A nanobody against a bacterial heavy metal-responsive transcriptional regulator

A protein surface that mixes hydrocarbon with charge sets a partner two tasks: it must cover the nonpolar groups closely, and it must compensate the polar ones for the water they lose. The site considered here, on a bacterial heavy metal-responsive transcriptional regulator, was of this kind, with leucines and a tyrosine among lysines, hydroxyl groups and a glutamate. All structures and effects described were computed by a predictive model, and none was measured.

The target sequence was: MSEMKIGQLAKASGVKTDTVRYYETLKLIEPAGRTRSGYRVYDEAAVDRITFIRRSKSLGFKLSEITSLLELQTSQTASCEDMLLRTKAKIKEAEENIQYLKRMRNALESLAADCPGGAQPLTECPILDYLAASTIEMNNK

The starting nanobody was: QVQLQESGGGLVQAGGSLRLSCAASGNIDSNDAMGWYRQAPGKEREFVAAILSARYLVYADSVKGRFTISRDNAKNTVYLQMNSLKPEDTAVYYCASIENNYWGQGTQVTVSS

Modelled complex:
Amino acid sequence: MSEMKIGQLAKASGVKTDTVRYYETLKLIEPAGRTRSGYRVYDEAAVDRITFIRRSKSLGFKLSEITSLLELQTSQTASCEDMLLRTKAKIKEAEENIQYLKRMRNALESLAADCPGGAQPLTECPILDYLAASTIEMNNK
Amino acid sequence: QVQLQESGGGLVQAGGSLRLSCAASGNIDSNDAMGWYRQAPGKEREFVAAILSARYLVYADSVKGRFTISRDNAKNTVYLQMNSLKPEDTAVYYCASIENNYWGQGTQVTVSS
């Protein structure tokens, strides 16, 4: 096995050294051993684990969900269906976010369309009027 | 917006026990990873314990076997049961939402010899 110190692991995994320490504190990775002078050493299993976590985070998985994915990875009874179900749930979350962002975009477009721009005073600015509206008025939207 | 409020700190004799509570309010996911950190005077904040999921509990070596983290999802509350307390456990204890970087105000724990 290739032995790496923390800086080499961080470089090989494409993360900062602080990220490696963070995952080690949370027991998401473990060193393979120590040098004679006491420094931690890591191997390719740590690179693989950090890569797994990075890829899962890039798809929107939280740490709590990632621990579940890691348990499935080592399960003797898990199947591709188990992974598919979790993936489908994440797709649904992504679709809900897309719809939210579409509504936000549409609201911004409406505000922009109502604004005359230019040197108009802020007391007559539809965008500021919306943002500054009282809680009661905002709840009507 | 998530607010975290710790409670349960206080003064206790060495060997005693305390239970800290962290009540979460606002728009939180009750399954978010939660943790406890502590900061003694003149020291950097250090990790104490985390609950990443129902089956994934993590402890700093200095507290393993003495402290137990748990969660009550119905109350959106995380607990830290601290047993066999030592003077070196004296610190301000903070509750945190680990990935979202929300922090409580802290609760003082003082362990007298």
């Amino acid at each position: 096995m290739s032995e790496m110190k923390i800086g080499q692991l961080a470089k090989a995994s494409g993360v900062k050294t602080d990220t490696v320490r963070y995952y080690e504190t949370l027991k998401l990775i473990e060193p393979a051993g120590r040098t004679r002078s006491g420094y931690r050493v890591y191997d390719e299993a740590a690179v693989d684990r950090i890569t797994f976590i990075r890829r899962s985070k890039s798809l929107g998985f939280k740490l709590s969900e990632i621990t579940s994915l890691l348990e499935l990875q080592t399960s003797q009874t898990a199947s591709c269906e188990d992974m598919l179900l979790r993936t489908k749930a994440k797709i649904k979350e992504a679709e809900e976010n897309i719809q939210y962002l579409k509504r936000m975009r549409n609201a911004l477009e409406s505000l922009a369309a109502d604004c005359p721009g230019g040197a108009q005073p802020l007391t007559e600015c539809p965008i500021l009027d919306y943002l500054a509206a009282s809680t009661i008025e905002m709840n009507n939207k | 917006q998530v607010q975290l409020q710790e409670s349960g700190g206080g003064l206790v004799q060495a060997g005693g026990s305390l239970r800290l509570s962290c009540a979460a309010s606002g728009n939180i996911d009750s399954n978010d990873a939660m943790g406890w950190y502590r900061q003694a005077p003149g020291k950097e904040r250090e990790f104490v314990a985390a609950i990443l999921s129902a089956r994934y509990l993590v402890y700093a070596d200095s507290v393993k076997g003495r402290f137990t983290i748990s969660r009550d999802n119905a109350k959106n509350t995380v607990y830290l049961q601290m047993n066999s307390l030592k003077p070196e456990d004296t610190a301000v204890y903070y509750c945190a939402s680990i990935e979202n970087n929300y922090w409580g105000q802290g609760t003082q724990v003082t362990v007298s010899s």

Residues are numbered sequentially along each chain, without an antibody numbering scheme. Mutations were always in the nanobody, and each variant was compared with the template, the best design up to that point.

The first variant changed Val58 to Leu in CDR2, where the valine lay against the target's Leu26 and Lys27. The predicted association deteriorated sharply, and no reliable binding arrangement emerged. Leucine is longer and branches farther from the backbone, so it may have fitted this spot poorly.

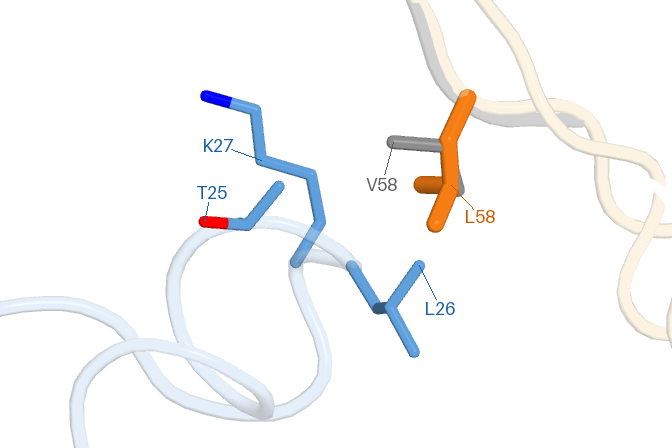
Val58 to Leu, overlaid on the template's pose near target Thr25, Leu26 and Lys27, with the old side chain gray, the new one orange and target residues blue, as in all close-ups. Dashes in these pictures mark polar contacts in a single prediction; the description keeps to bonds found in a majority of the models.

Tyr56 to Val was paired with Ile98 to Asp. The tyrosine had hydrogen-bonded to the target's Lys27 backbone and touched Leu28 and Thr67, while the isoleucine, in CDR3, rested on target Tyr22. Predicted binding was impaired. Neither new residue kept a steady contact, and the nanobody's Asp32 lost its salt bridge, although its Glu99 and Asn100 reached Tyr22. Removing a hydrogen-bond donor and replacing hydrocarbon with charge could each have contributed.

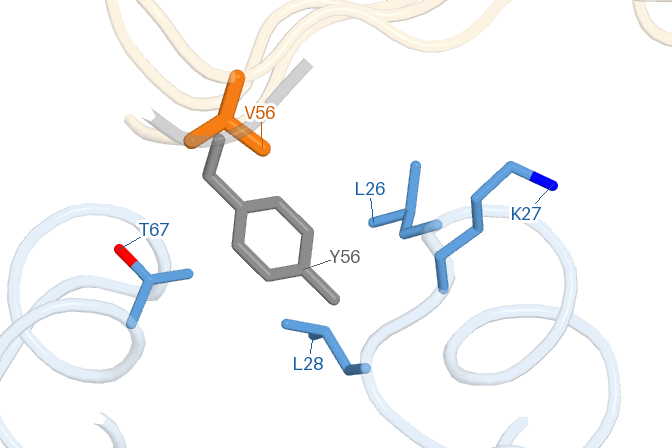
Tyr56 to Val, with target Leu26, Lys27, Leu28 and Thr67.

The next variant combined Asn31 to Asp, Asp32 to Asn and Val58 to Ala. In CDR1, Asn31 had made a backbone hydrogen bond to target Ser64, and Asp32 a salt bridge to target Lys62. The variant was modelled to bind far less favorably than the template and could not be placed with confidence. Shifting the charge along the loop and shrinking residue 58 were both possible causes.

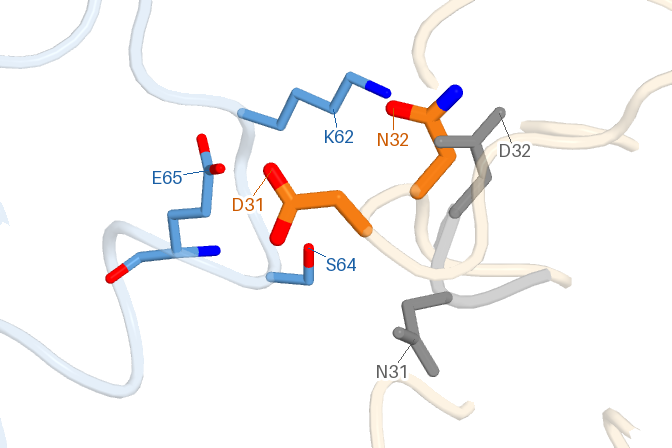
Asn31 to Asp and Asp32 to Asn, overlaid on the template's pose near target Lys62, Ser64 and Glu65.

Asp29 to Pro, Val58 to Gly and Glu99 to Thr came together. Asp29 had also paired with target Lys62, while Glu99 formed a salt bridge with target Lys57, lay along Lys62 and Leu63, and hydrogen-bonded to the Leu63 backbone. The predicted outcome was a large loss of engagement, with no dependable pose. Two carboxylates facing lysines had been removed along with a nonpolar contact, so no single mutation could be blamed.

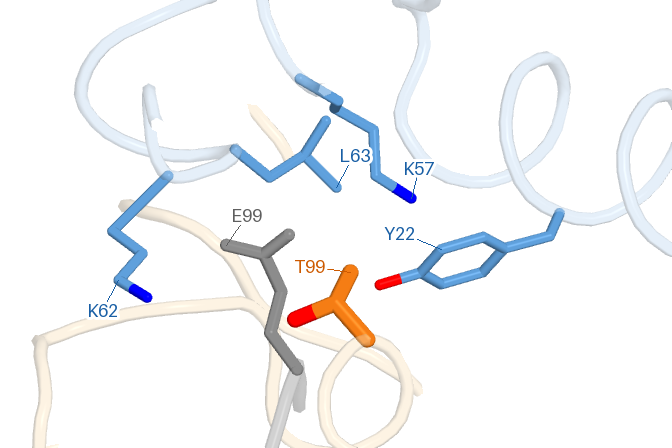
Glu99 to Thr, with target Tyr22, Lys57, Lys62 and Leu63.

Another variant carried Asp29 to Asn, Leu52 to Gly and Tyr59 to Phe. Besides the Asp29 salt bridge, this involved the contacts of Leu52 with the target's Leu26, Leu28 and Thr67, and a glancing one between Tyr59 and target Lys27. The computed verdict was strongly destabilizing for binding, and the complex was left undefined. Glycine would leave the two target leucines uncovered, a plausible cost alongside the lost charge.

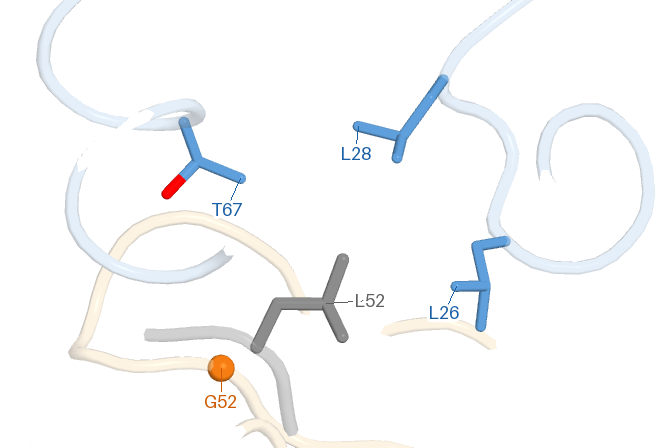
Leu52 to Gly, overlaid on the template's pose near target Leu26, Leu28 and Thr67.

Asn31 to His, Val58 to Glu and Glu99 to His altered residues that met the target at Ser64, at Leu26 and Lys27, and around Lys57 and Leu63, respectively. The predicted interaction suffered greatly, and no trustworthy pose was found. Glutamate at 58 might have paired with Lys27, but it would also have brought charge against Leu26, while histidine at 99 gave up a carboxylate.

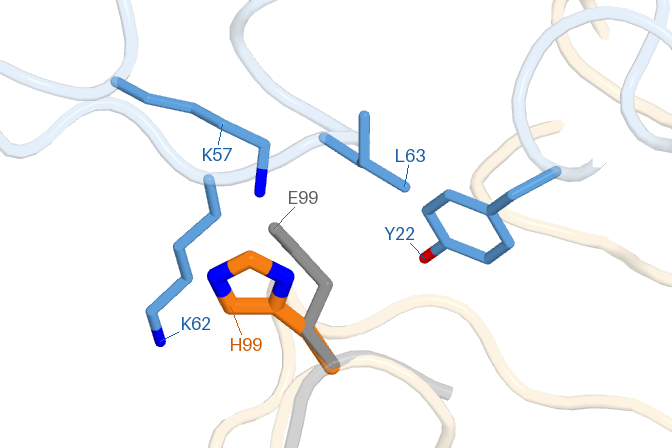
Glu99 to His, overlaid on the template's pose near target Tyr22, Lys57, Lys62 and Leu63.

Ile98 to Leu was tested alone, exchanging the residue on target Tyr22 for its isomer. The modelled association improved, and this variant became the template. Leu98 only grazed the target's Tyr22, Leu26 and Leu63. However, the nanobody's Ala33 now met Leu63, and Glu99 gained a hydrogen bond to the target's Ser64 backbone while giving up Lys57. Moving the branch point probably let neighboring residues settle differently.

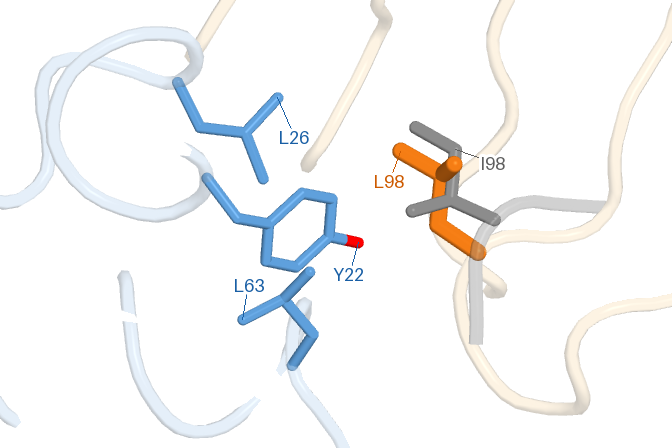
Ile98 to Leu, with target Tyr22, Leu26 and Leu63.

On this template, Ala33 to Val was joined by Tyr56 to Leu and Glu99 to Gln. Ala33 touched target Leu63, Tyr56 bonded to the target backbone at Leu26 and Lys27, and Glu99 did so at Leu63 and Ser64. Predicted binding was severely impaired, with no credible placement. Leucine cannot form side-chain hydrogen bonds, glutamine is a weaker acceptor than glutamate, and valine may have crowded Leu63.

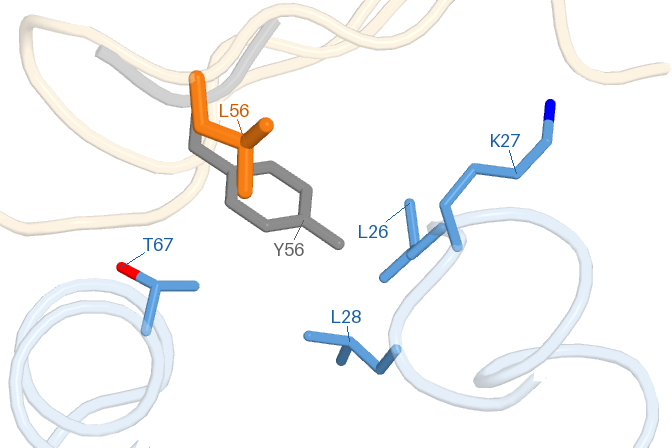
Tyr56 to Leu, overlaid on the template's pose near target Leu26, Lys27, Leu28 and Thr67.

Ala50 to Ser added a hydroxyl to a CDR2 residue that just brushed target Leu26. This variant was computed to bind much less favorably than the template, and its position was uncertain. So light a contact hardly explained the effect, although a polar group may have been unwelcome beside the leucine.

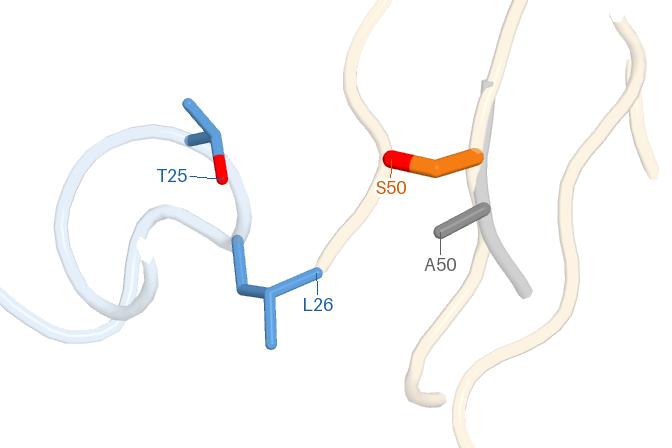
Ala50 to Ser, with target Thr25 and Leu26.

Asp29 to Gln, Leu98 to Phe and Glu99 to Tyr replaced a partner of target Lys62, a light contact with Tyr22, Leu26 and Leu63, and an acceptor for the Leu63 and Ser64 backbone. The result was a large predicted loss, without a well-defined complex. Two acids had gone, and two adjacent aromatic rings may have been too bulky for CDR3.

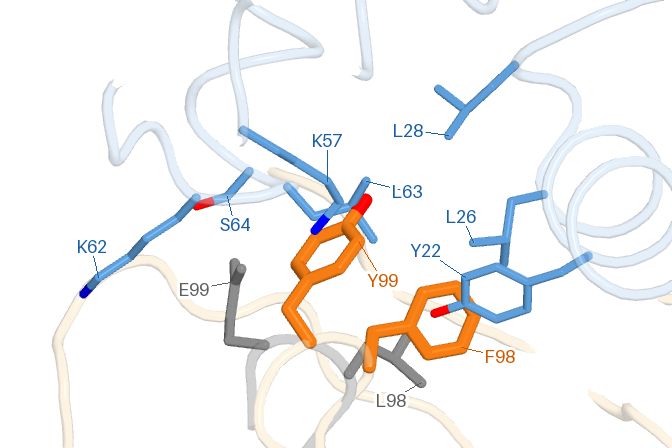
Glu99 to Tyr and Leu98 to Phe, overlaid on the template's pose near target Tyr22, Leu26, Leu28, Lys57, Lys62, Leu63 and Ser64.

Leu52 to Ser and Val58 to Ile changed two residues that shared target Leu26, the first also touching Leu28 and Thr67 and the second Lys27. The pair was predicted to be strongly destabilizing for binding, and no convincing pose remained. Serine would cover the leucines poorly, although the extra bulk of isoleucine could also have mattered.

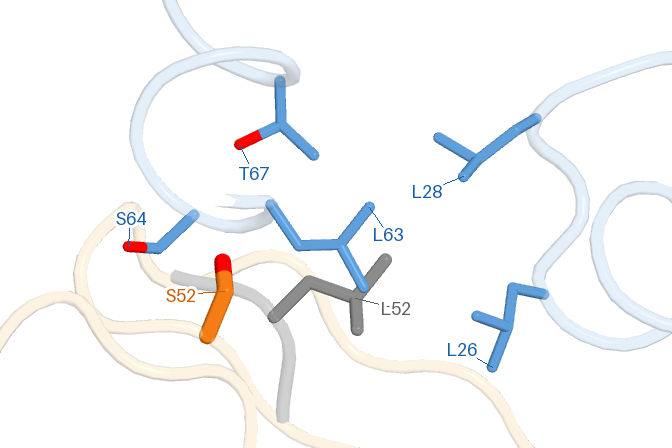
Leu52 to Ser, overlaid on the template's pose near target Leu26, Leu28, Leu63, Ser64 and Thr67.

Asn31 to Tyr accompanied Tyr56 to His. Asn31 had bonded through its backbone to target Ser64, and Tyr56 to the target backbone at Leu26 and Lys27. The predicted interaction benefited, and both mutations entered the template. His56 kept the bond to Leu26 and lay against Lys27 and Thr67, whereas Tyr31 had no lasting contact. The nanobody's Asp29 and Asp32 traded their salt bridges for hydrogen bonds involving backbone atoms. Histidine preserved a ring with a donor, which probably suited the site, but the gain could not be assigned to either mutation.

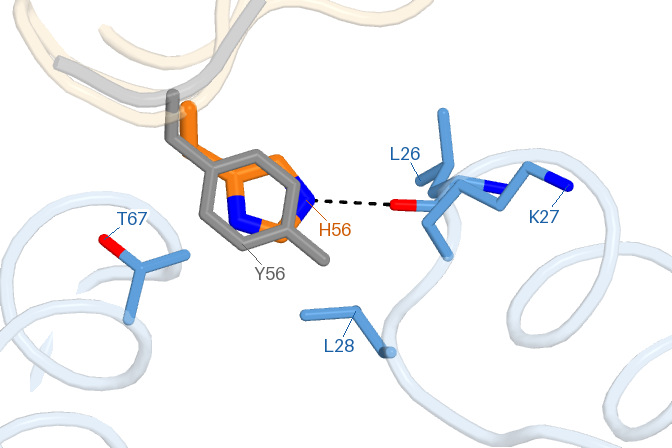
Tyr56 to His, with target Leu26, Lys27, Leu28 and Thr67.

Ser53 to Thr added a methyl group to a CDR2 residue that touched target Ser64 and hydrogen-bonded to Thr67. The modelled association seemed to hold, and the template was retained. Thr53 lay against both residues and bonded instead to target Glu71, apparently an even exchange of partners.

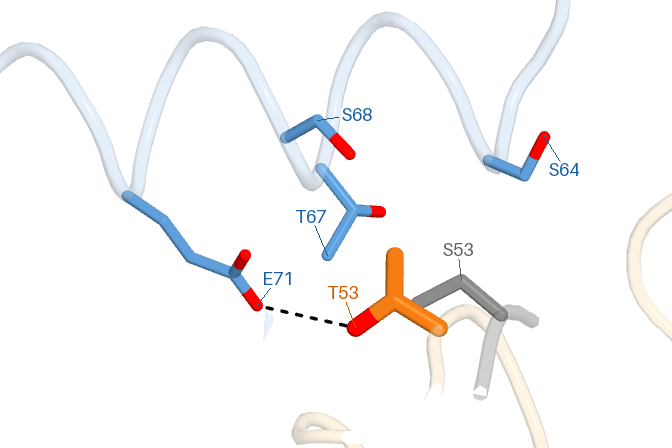
Ser53 to Thr, with target Ser64, Thr67, Ser68 and Glu71.

Ser53 to Thr was then combined with Val58 to Pro, at the contact with target Leu26 and Lys27. Predicted binding was greatly impaired, and the nanobody had no reliable placement. Since threonine alone had been neutral, proline was implicated, perhaps because it restricted the backbone in a way this version of CDR2 could not accommodate.

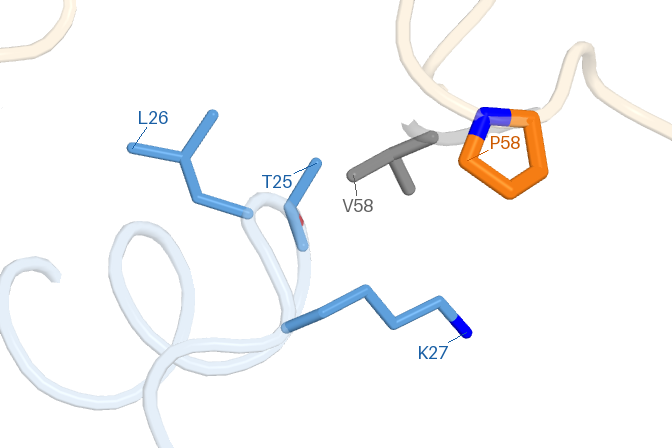
Val58 to Pro, with target Thr25, Leu26 and Lys27.

Ala50 to Asn and Arg55 to Lys affected the light touch on target Leu26 and a salt bridge to target Glu71. The variant was modelled to bind far less favorably than the template, with its pose unresolved. Polarity at position 50 was again suspect, although lysine, despite keeping the charge, also lacks the reach and paired donors of arginine.

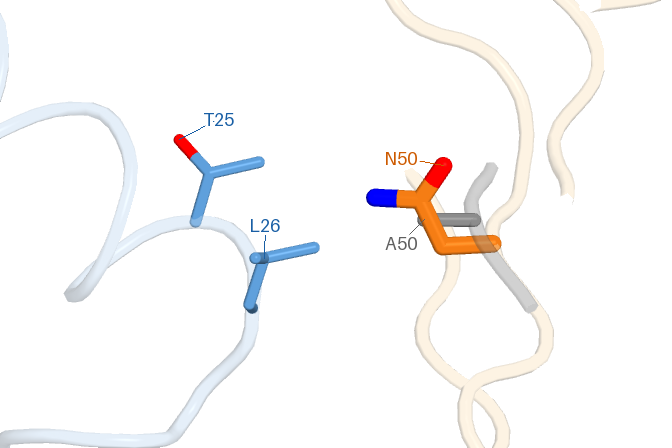
Ala50 to Asn, with target Thr25 and Leu26.

Ser53 to Thr and Val58 to Pro returned together with Ala54 to Pro. Ser53 had met the target's Ser64 and Thr67, and Val58 its Leu26 and Lys27, while Ala54 had no steady partner. The predicted outcome was an improvement, and all three mutations were carried forward. Thr53 lay along target Thr67, Ser68 and Glu71, bonding to the last, and Pro58 took over the valine's contacts. In CDR1, both salt bridges to target Lys62 returned, as did the backbone bond from residue 31. Pro54 made no steady contact, yet it alone distinguished this variant from the unfavorable double mutant, so it probably acted by shaping the loop.

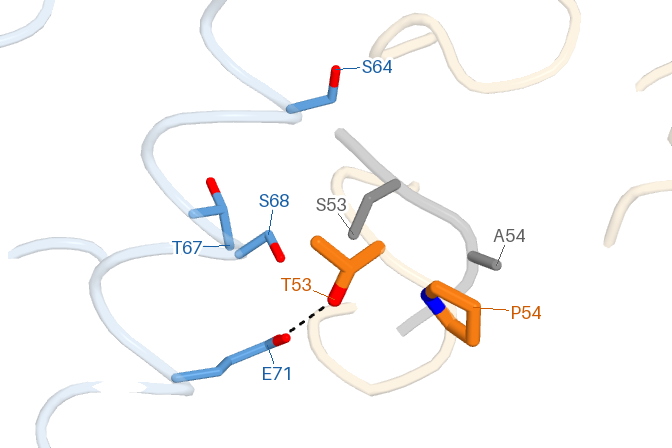
Ser53 to Thr and Ala54 to Pro, with target Ser64, Thr67, Ser68 and Glu71.

Thr53 to Asn, Arg55 to His and Leu98 to Phe altered two partners of target Glu71 and the light CDR3 contact near Tyr22. The computed verdict was strongly destabilizing for binding. Asn53 hydrogen-bonded to the target's Thr67 and Glu71, and Phe98 rested on Tyr22 and Leu26, but His55 scarcely reached Glu71. The salt bridges from positions 55 and 32 were gone, which may have outweighed the new contacts.

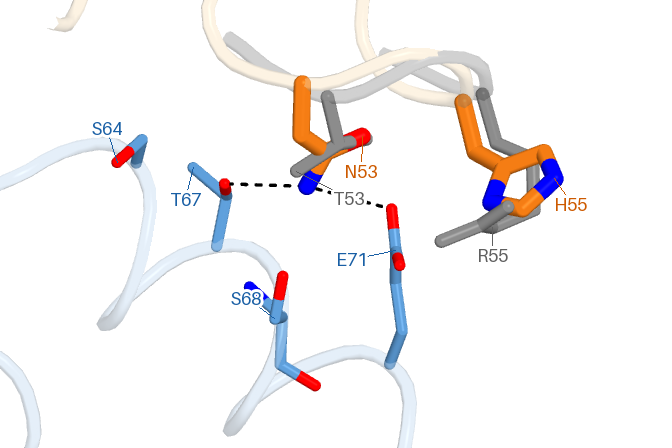
Thr53 to Asn and Arg55 to His, with target Ser64, Thr67, Ser68 and Glu71.

Thr53 to Ala and Pro58 to Asp replaced the hydroxyl bonded to target Glu71 and the ring against target Leu26 and Lys27. The predicted interaction suffered heavily, leaving no dependable pose. Either the missing hydrogen bond or a charge beside Leu26 could have been responsible.

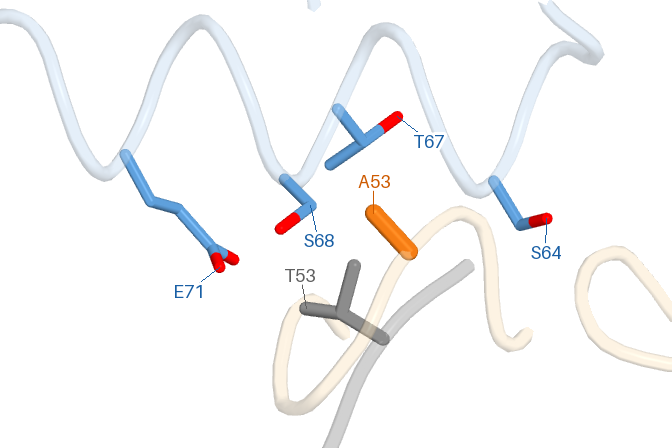
Thr53 to Ala, overlaid on the template's pose near target Ser64, Thr67, Ser68 and Glu71.

The best design overall therefore carried Asn31 to Tyr, Ser53 to Thr, Ala54 to Pro, Tyr56 to His, Val58 to Pro and Ile98 to Leu. Its interface was modelled with confidence, and it was predicted to bind far better than the starting nanobody.

Its sequence was: QVQLQESGGGLVQAGGSLRLSCAASGNIDSYDAMGWYRQAPGKEREFVAAILTPRHLPYADSVKGRFTISRDNAKNTVYLQMNSLKPEDTAVYYCASLENNYWGQGTQVTVSS

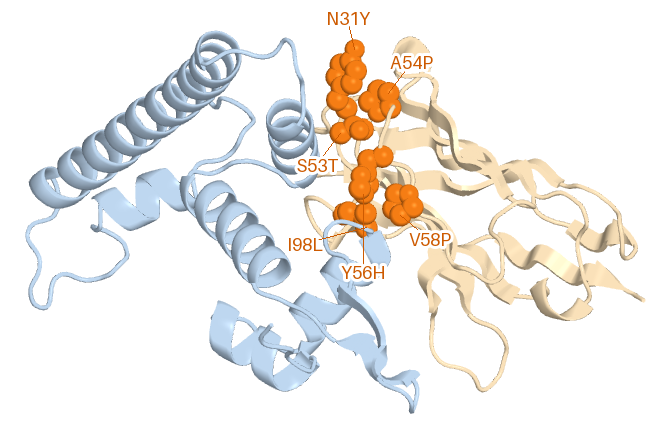
The final complex, with the target pale blue, the nanobody pale orange and the side chains that differ from the start as orange spheres.

The predictions favored nonpolar cover for the target's Leu26, Leu28 and Leu63, supplied by the nanobody's Leu52, Ala33, Pro58 and framework Phe47, with leucine preferred to isoleucine at 98. Around this patch they favored matched polar groups: Asp29 and Asp32 for target Lys62, Glu99 for the backbone of Leu63 and Ser64, a ring with a donor at 56 for the backbone of Leu26 and Lys27, and Arg55 with a small hydroxyl residue at 53 for Glu71. Proline at 58 was favored only in company with proline at 54.

The predictions disfavored serine at 50 and leucine at 58, each tested alone. Variants that shrank Leu52, put charge at 58, made 56 aliphatic or replaced the interface acids or Arg55 also fared poorly, though always with other mutations present, so those cautions were less certain.